# Side-chain swaps in a minibinder against Streptococcus 2-keto-3-deoxygluconate permease

The binder covers a mixed surface on Streptococcus 2-keto-3-deoxygluconate permease, made up of a helix and the loop leading into it, a second loop bearing isoleucine and phenylalanine, and several neighbouring strands. A helical minibinder of 72 residues, it meets this surface with its N-terminus, a central loop, parts of its helices and its C-terminal tail.

Target sequence: MTSSKINTYHISPTEDYPQFLIELIQSIEWKAGPHLAQRVKDNNLASYDEIIVLTTLDDQLIGFGAYLETDILDKTDYPFGPFVSTIYVTPKYRGQGISYQLINNILHVARKNKCEQLYVVTEHTGLYEKTGFIFQRFVTDIFNRKMRLLKKDL

Starting binder sequence: SPMDKIVKYGKKLSPAQAKKAAEKAKEFRDPKEVDALADFVYELSGGKLTKAEAKELAEALFLYEVFKDKDQ

Computed backbone of the complex, before any changes:
Amino acid sequence: MTSSKINTYHISPTEDYPQFLIELIQSIEWKAGPHLAQRVKDNNLASYDEIIVLTTLDDQLIGFGAYLETDILDKTDYPFGPFVSTIYVTPKYRGQGISYQLINNILHVARKNKCEQLYVVTEHTGLYEKTGFIFQRFVTDIFNRKMRLLKKDL
Amino acid sequence: SPMDKIVKYGKKLSPAQAKKAAEKAKEFRDPKEVDALADFVYELSGGKLTKAEAKELAEALFLYEVFKDKDQ
Repeated sequence: MTSSKINTYHISPTEDYPQFLIELIQSIEWKAGPHLAQRVKDNNLASYDEIIVLTTLDDQLIGFGAYLETDILDKTDYPFGPFVSTIYVTPKYRGQGISYQLINNILHVARKNKCEQLYVVTEHTGLYEKTGFIFQRFVTDIFNRKMRLLKKDL
Repeated sequence: SPMDKIVKYGKKLSPAQAKKAAEKAKEFRDPKEVDALADFVYELSGGKLTKAEAKELAEALFLYEVFKDKDQ
């Protein structure tokens, strides 16, 4: 998929964005989509939170990912952020490097915001490491699950 | 935390009631449906939970379903 064949959109609480993006996020099979869409509709995002949405030229969803102040960690125990969160790729586009594209767009957002340290909480190995995230330690999330905490210095 | 609420209010229910609440939560997709889940949990509880407690349990169960996978 060439860059001339995709659109990149940004959703933030402080700027206008096309409303159809919310419907795309809301429509996915993964429940995190409708949940994130509702947070946007309710103005329940931090001021620097941002969602990257990739679409085909005719605006079919390819994937999305978020740059969020908070994730599934208790801030009392883990008072740091922001995070790469909620990475989704439409099934027919999986295996084509779309998740790396999303992560790289989020890194650009992070650098624009002068973020010095970006985190991810994940069970996956390999994906985030390939974009320069480094395993820090295991943490316990708000569901009492053992998760990997990774960090990238920017 | 959501898990603390699941444990706290789950202990007030029978194992069968707790299992039905968790299974019902899997059926809901839209965050706007959380109140419907709360109503179901309240009725299922047979008086063991207040409406406020049933709402807290429903919200926690819904969040668990949302985030049980971290990305797709």

All structures and binding effects come from modelling, and experiments might show something different. Each mutant is built on and compared with the working design, the best one up to that point. Swaps are always in the binder.

## 1. Positions 29 and 66

The binder is altered by asparagine in place of Arg29 and isoleucine in place of Val66. Its predicted grip is thereby loosened. Arg29 hydrogen-bonds to the backbone of target Gln26, Ser27 and Ile28, whereas the shorter asparagine only grazes target Lys31 and Pro34. Ile66 keeps valine's partners. The lost bonds are a plausible cause, though neither swap is tested alone.

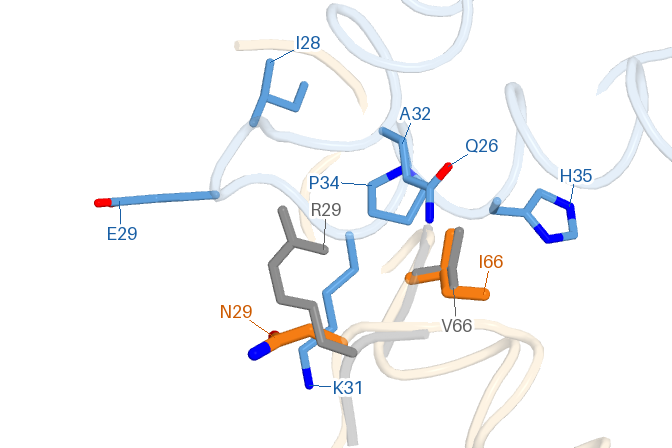
Isoleucine in place of Val66 and asparagine in place of Arg29 near target Gln26, Lys31 and Pro34, with old side chains gray, new ones orange and target residues blue. The close-ups each come from a single predicted structure, whose polar contacts are dashed; the discussion ignores those that don't recur across predictions.

## 2. Positions 67 and 69

With isoleucine in place of Phe67 and glutamate in place of Asp69, the mutant's modelled grip is looser than before. Ile67 stays against target Ile72 and Phe143 but loses the contact with target His35 and the backbone hydrogen bond to target Arg145. Glu69 reaches the backbone of target Lys31, apparently without making up the difference.

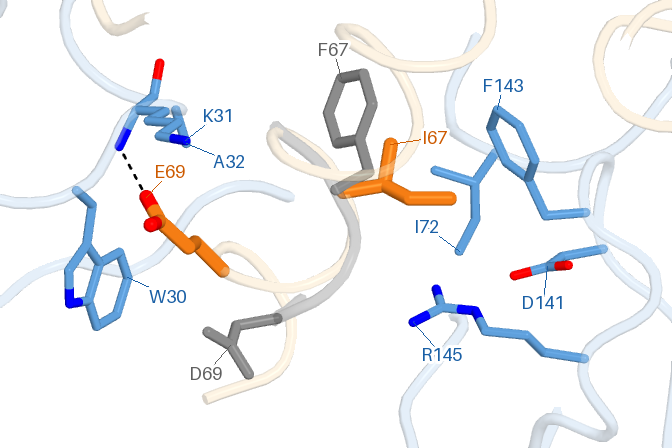
Isoleucine in place of Phe67 and glutamate in place of Asp69, with target Trp30, Lys31, Phe143 and Arg145.

## 3. Positions 2 and 62

Engineered into the working design, alanine in place of Pro2 and isoleucine in place of Phe62 loosen predicted binding. Proline rests against target Ile142 and Phe143, while alanine reaches only the latter. Position 62 has no lasting target contact in either form, so any effect there is presumably indirect, perhaps through the binder's fold.

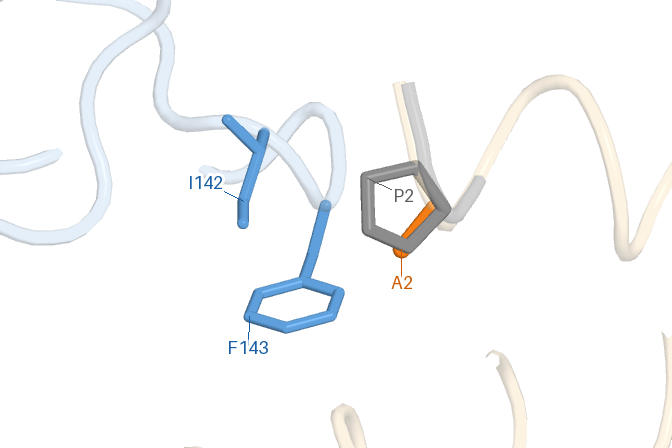
Alanine in place of Pro2, beside target Ile142 and Phe143.

## 4. Position 71

For glutamate in place of Asp71, computed binding is much higher. Aspartate hydrogen-bonds to target Tyr128. Glutamate keeps that bond, lies against the tyrosine and also bonds to target Thr122, suggesting that its extra methylene supplies useful reach. Binder Gln72 gains a main-chain bond with target Val89, while binder Asp69 loses its bond to target Trp30. This mutant becomes the working design.

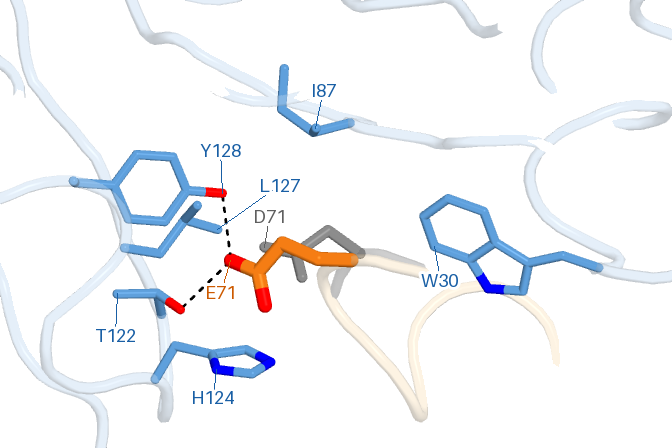
Glutamate in place of Asp71, with target Thr122, His124 and Tyr128.

## 5. Positions 29 and 69

Relative to the working design, histidine in place of Arg29 and serine in place of Asp69 make the predicted interaction stronger. Histidine gives up the bond to target Gln26 but keeps the one to Ile28, and lies against target Glu29 and Lys31 as well as Pro34. Position 69 only brushes target Trp30 before and after. The ring's broader packing may help, as may removing an acid from the tail. Both swaps are carried forward.

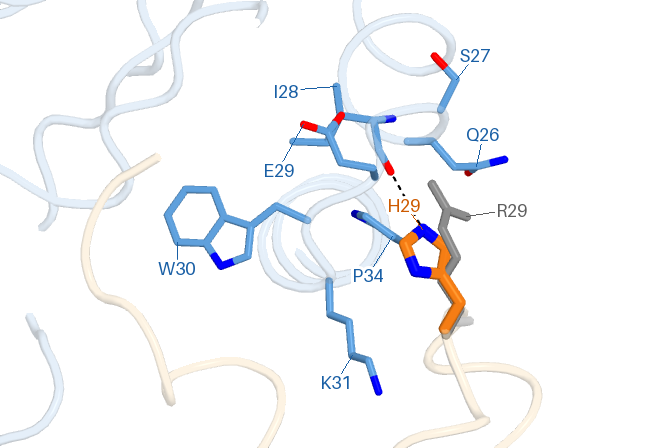
Histidine in place of Arg29, with target Ile28, Glu29, Lys31 and Pro34.

## 6. Position 63

Phenylalanine in place of Leu63 is predicted to impair binding severely. Leucine touches both His35 and Phe143 of the target, linking its helix to its hydrophobic loop. Phenylalanine trades His35 for target Ile142, and its rigid ring probably fits this space less well than a branched aliphatic chain.

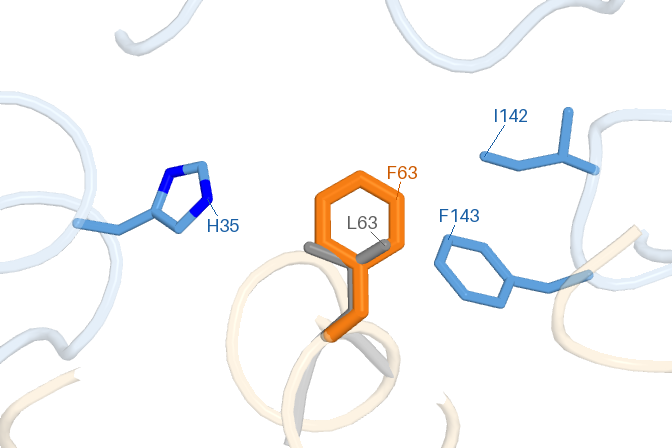
Phenylalanine in place of Leu63, with target His35, Ile142 and Phe143.

## 7. Position 63

The binder is altered by tryptophan in place of Leu63, and its modelled grip is greatly loosened. The indole likewise meets target Ile142 and Phe143 and leaves His35. Contacts with target Lys31 and Gln38 disappear elsewhere, which suggests that the added bulk shifts the binder.

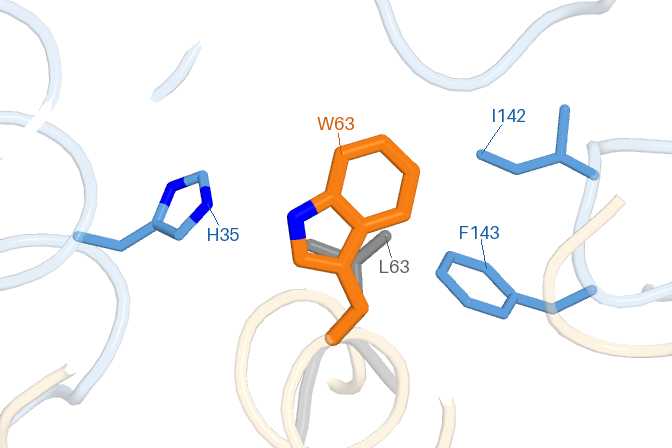
Tryptophan in place of Leu63, with target His35, Ile142 and Phe143.

## 8. Positions 3 and 65

With phenylalanine in place of Met3 and arginine in place of Glu65, the mutant's predicted grip is far looser. Met3 lies along target Phe143 and Asn144 and shares a main-chain bond with target Ile142, while Glu65 sits near target Lys31. The mutant cannot be placed reliably, so crowding by the ring and repulsion between arginine and lysine remain conjectures.

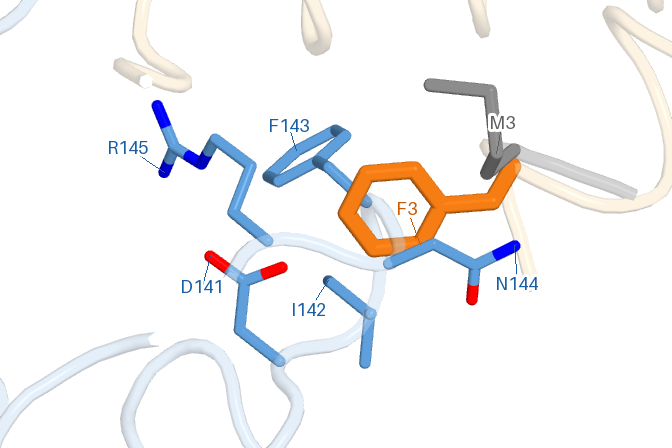
Phenylalanine in place of Met3, laid onto the earlier design's pose beside target Ile142, Phe143 and Asn144.

## 9. Positions 27 and 71

Built into the working design, aspartate in place of Glu27 and methionine in place of Glu71 sharply loosen computed binding. Position 27 stays at the fringe of target Lys31. Methionine loses the hydrogen bonds to target Thr122 and Tyr128 and merely skims target Trp30 and Ile87, making the missing carboxylate the likelier cause.

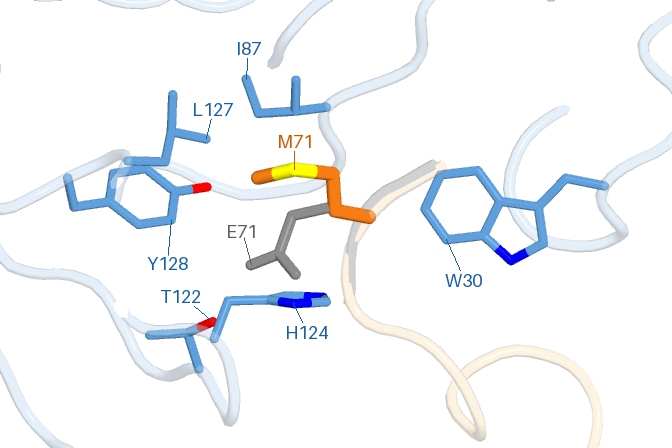
Methionine in place of Glu71, with target Trp30, Ile87, Thr122 and Tyr128.

## 10. Position 32

For serine in place of Lys32, predicted binding is about steady. Lysine leans on target Gln38 but also brings its positive charge close to target Lys41. Serine does neither, so the loss and the relief may cancel. Binder Asp30 also gains a bond to target Gln26. The swap is not kept.

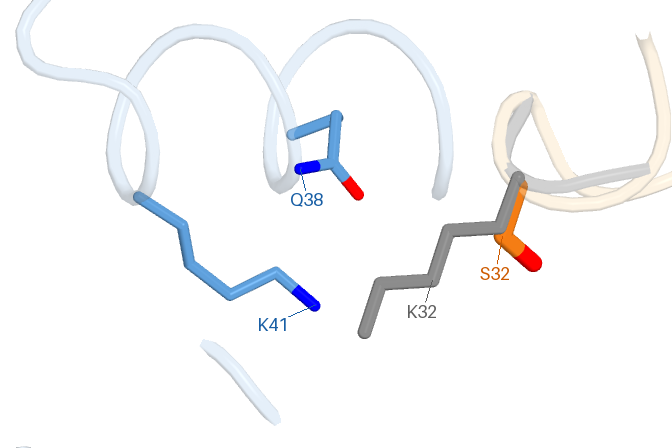
Serine in place of Lys32, with target Gln38 and Lys41.

## 11. Position 65

Relative to the working design, serine in place of Glu65 makes the modelled interaction much weaker. The contacts do not explain this, since serine hydrogen-bonds to target Lys31, which glutamate hardly reaches. Glutamate may contribute longer-range charge attraction, or support the binder's fourth helix better than serine does.

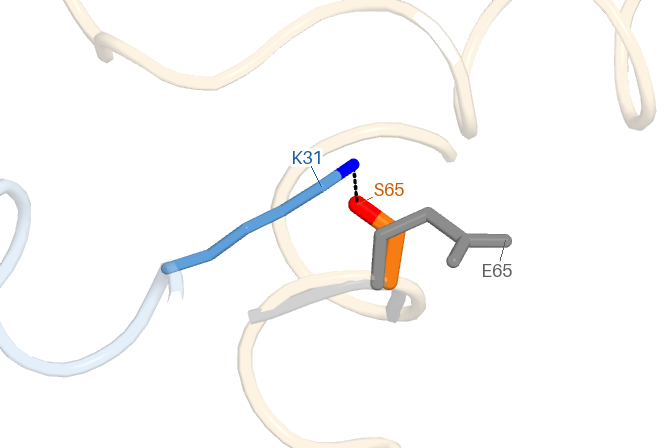
Serine in place of Glu65, beside target Lys31.

## 12. Position 72

Glycine in place of Gln72 is expected to make little difference to binding. Contacts with target Trp30 and Tyr88 vanish, but the main-chain hydrogen bonds with target Ile87 and Val89 persist. This terminal residue therefore seems to act mainly through its backbone. The working design keeps glutamine.

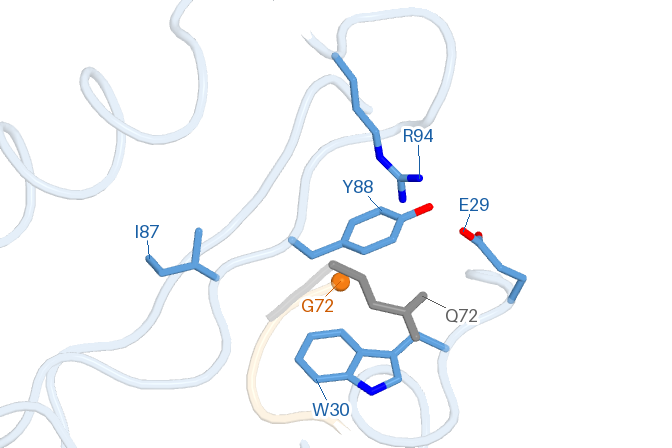
Glycine in place of Gln72, with target Trp30, Ile87 and Tyr88.

## 13. Position 67

The binder is altered by tryptophan in place of Phe67. Its predicted grip stays much as it was. On the target, tryptophan retains Ile72, Phe143 and the bond to Arg145, leaves His35, and adds Trp30, Ala32 and Thr86. Losses elsewhere, including the bond from binder Lys68 to target Arg145, may offset these gains. Phenylalanine is retained.

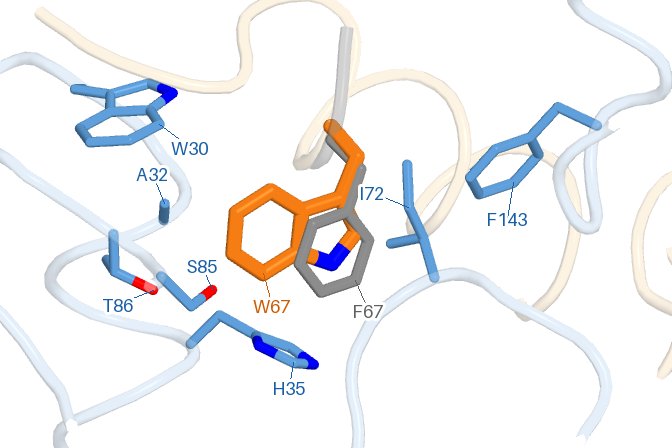
Tryptophan in place of Phe67, with target Trp30, His35, Ile72 and Phe143.

## 14. Positions 64 and 69

With phenylalanine in place of both Tyr64 and Ser69, the mutant's computed grip is far looser than before. Local contacts offer little explanation: Phe64 still meets target Phe143, and the Phe69 backbone bonds to target Trp30. More distant contacts with target Ile142, Lys31 and Gln38 are lost, hinting at a wider shift that either swap could cause.

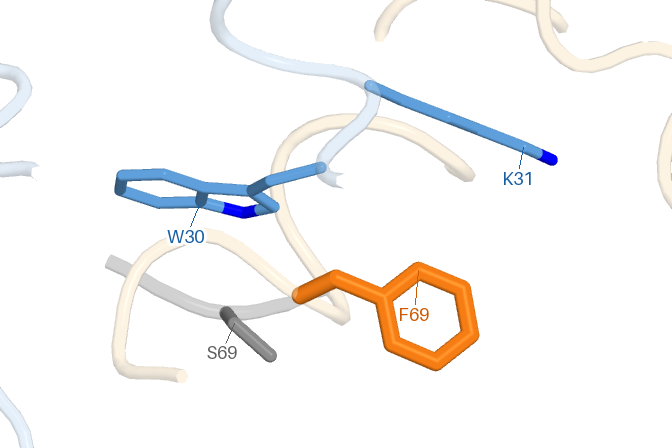
Phenylalanine in place of Ser69, with target Trp30 and Lys31.

## 15. Positions 68 and 70

Engineered into the working design, glutamate in place of both Lys68 and Lys70 greatly loosens predicted binding. Lys70 forms a salt bridge with the target's Asp71 and lies against its Ile72, Val121 and Met147, while the Lys68 backbone bonds to target Arg145. The mutant has no dependable modelled position. Repulsion is plausible, as an acid replaces the partner of a target acid.

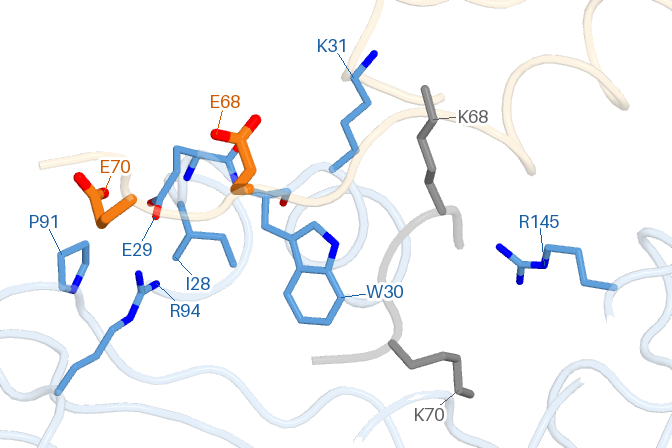
Glutamate in place of Lys68 and Lys70, laid onto the earlier design's pose with target Trp30, Arg94 and Arg145.

## 16. Positions 31 and 69

For tyrosine in place of Pro31 and glycine in place of Ser69, computed binding is much lower. The compact proline nestles against target Pro34, His35 and Gln38, whereas Ser69 makes only glancing contact. How the mutant sits is uncertain. Tyrosine may crowd the target helix, and glycine may leave the tail too flexible.

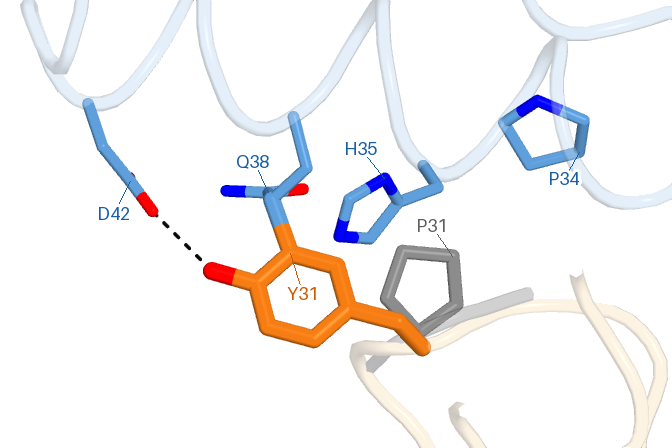
Tyrosine in place of Pro31, with target Pro34, His35 and Gln38.

## 17. Position 63

Relative to the working design, tyrosine in place of Leu63 makes the predicted interaction far weaker. Tyrosine keeps target His35 and Phe143 and adds Ile142, while binder Met3 loses its main-chain bond to that isoleucine. Losing His35 thus cannot account for all the aromatic mutants here, and ring size or shape is the likelier common cause.

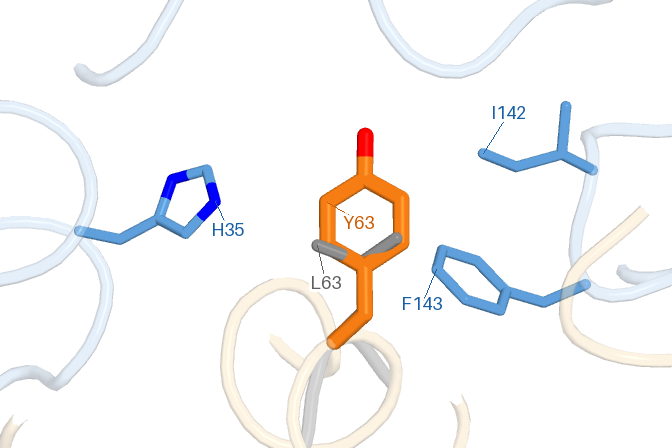
Tyrosine in place of Leu63, with target His35, Ile142 and Phe143.

## 18. Positions 1 and 71

Isoleucine in place of Ser1, with methionine in place of Glu71, is expected to impair binding severely. Ser1 only grazes target Ile142, whereas Glu71 bonds to target Thr122 and Tyr128. No trustworthy arrangement emerges for the mutant. The parallel with mutant 9 points to the lost glutamate, although methionine is never tested alone.

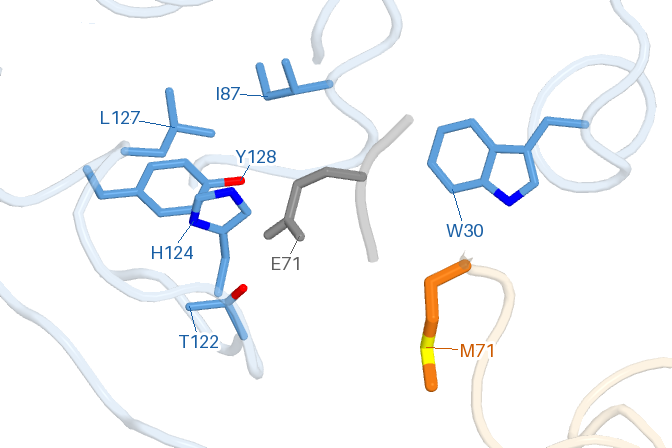
Methionine in place of Glu71, laid onto the earlier design's pose with target Thr122 and Tyr128.

## 19. Positions 27 and 68

The binder is altered by alanine in place of Glu27 and serine in place of Lys68, and its modelled grip is loosened. Position 27 remains marginal to target Lys31. Ser68 loses the backbone bond to target Arg145, while binder Ser69 gains a bond to target Trp30. The tail may have settled less favorably, though either swap could contribute.

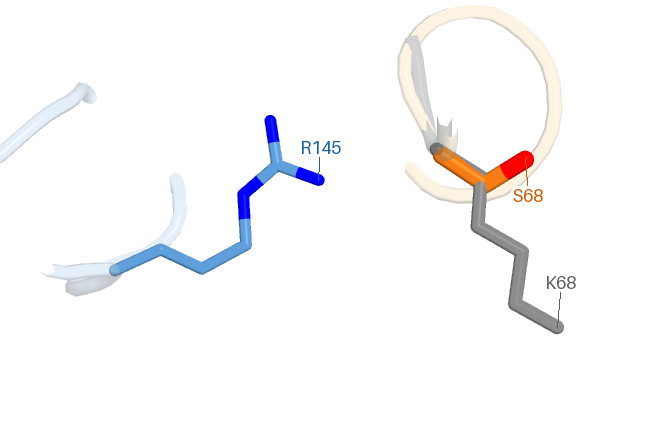
Serine in place of Lys68, beside target Arg145.

## What the target wants from a binder

The best design overall is mutant 5, with histidine in place of Arg29, serine in place of Asp69 and glutamate in place of Asp71. It is predicted to bind far better than the starting design, and its interface is modelled with confidence.

Final binder sequence: SPMDKIVKYGKKLSPAQAKKAAEKAKEFHDPKEVDALADFVYELSGGKLTKAEAKELAEALFLYEVFKSKEQ

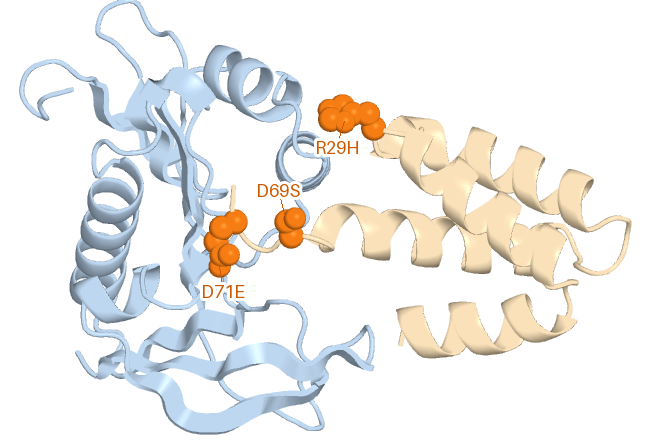
The final complex, with the target pale blue, the binder pale orange and the side chains that differ from the start as orange spheres.

In the binder's tail, the predictions most clearly favor glutamate at 71, long and polar enough to bond with target Thr122 and Tyr128. Paired swaps also support lysine at 70, facing target Asp71, and at 68, beside target Arg145. Position 72 appears to need mainly its backbone.

Around target His35 and Phe143, the predictions favor hydrophobic side chains of particular shapes: leucine at binder position 63 and an aromatic ring at 67, either phenylalanine or tryptophan. Nearby, glutamate is preferred to serine at 65 despite its scant contact. Histidine at 29 with serine at 69 is favored as a pair, and the case for keeping binder Pro2, Met3 and Pro31 likewise rests on double swaps.

The predictions argue against aromatic rings at 63 and, less directly, against methionine at 71, acids at 68 and 70, and phenylalanines at 64 and 69 together. New contacts alone are a poor guide, since several mutants gain them while their predicted binding falls.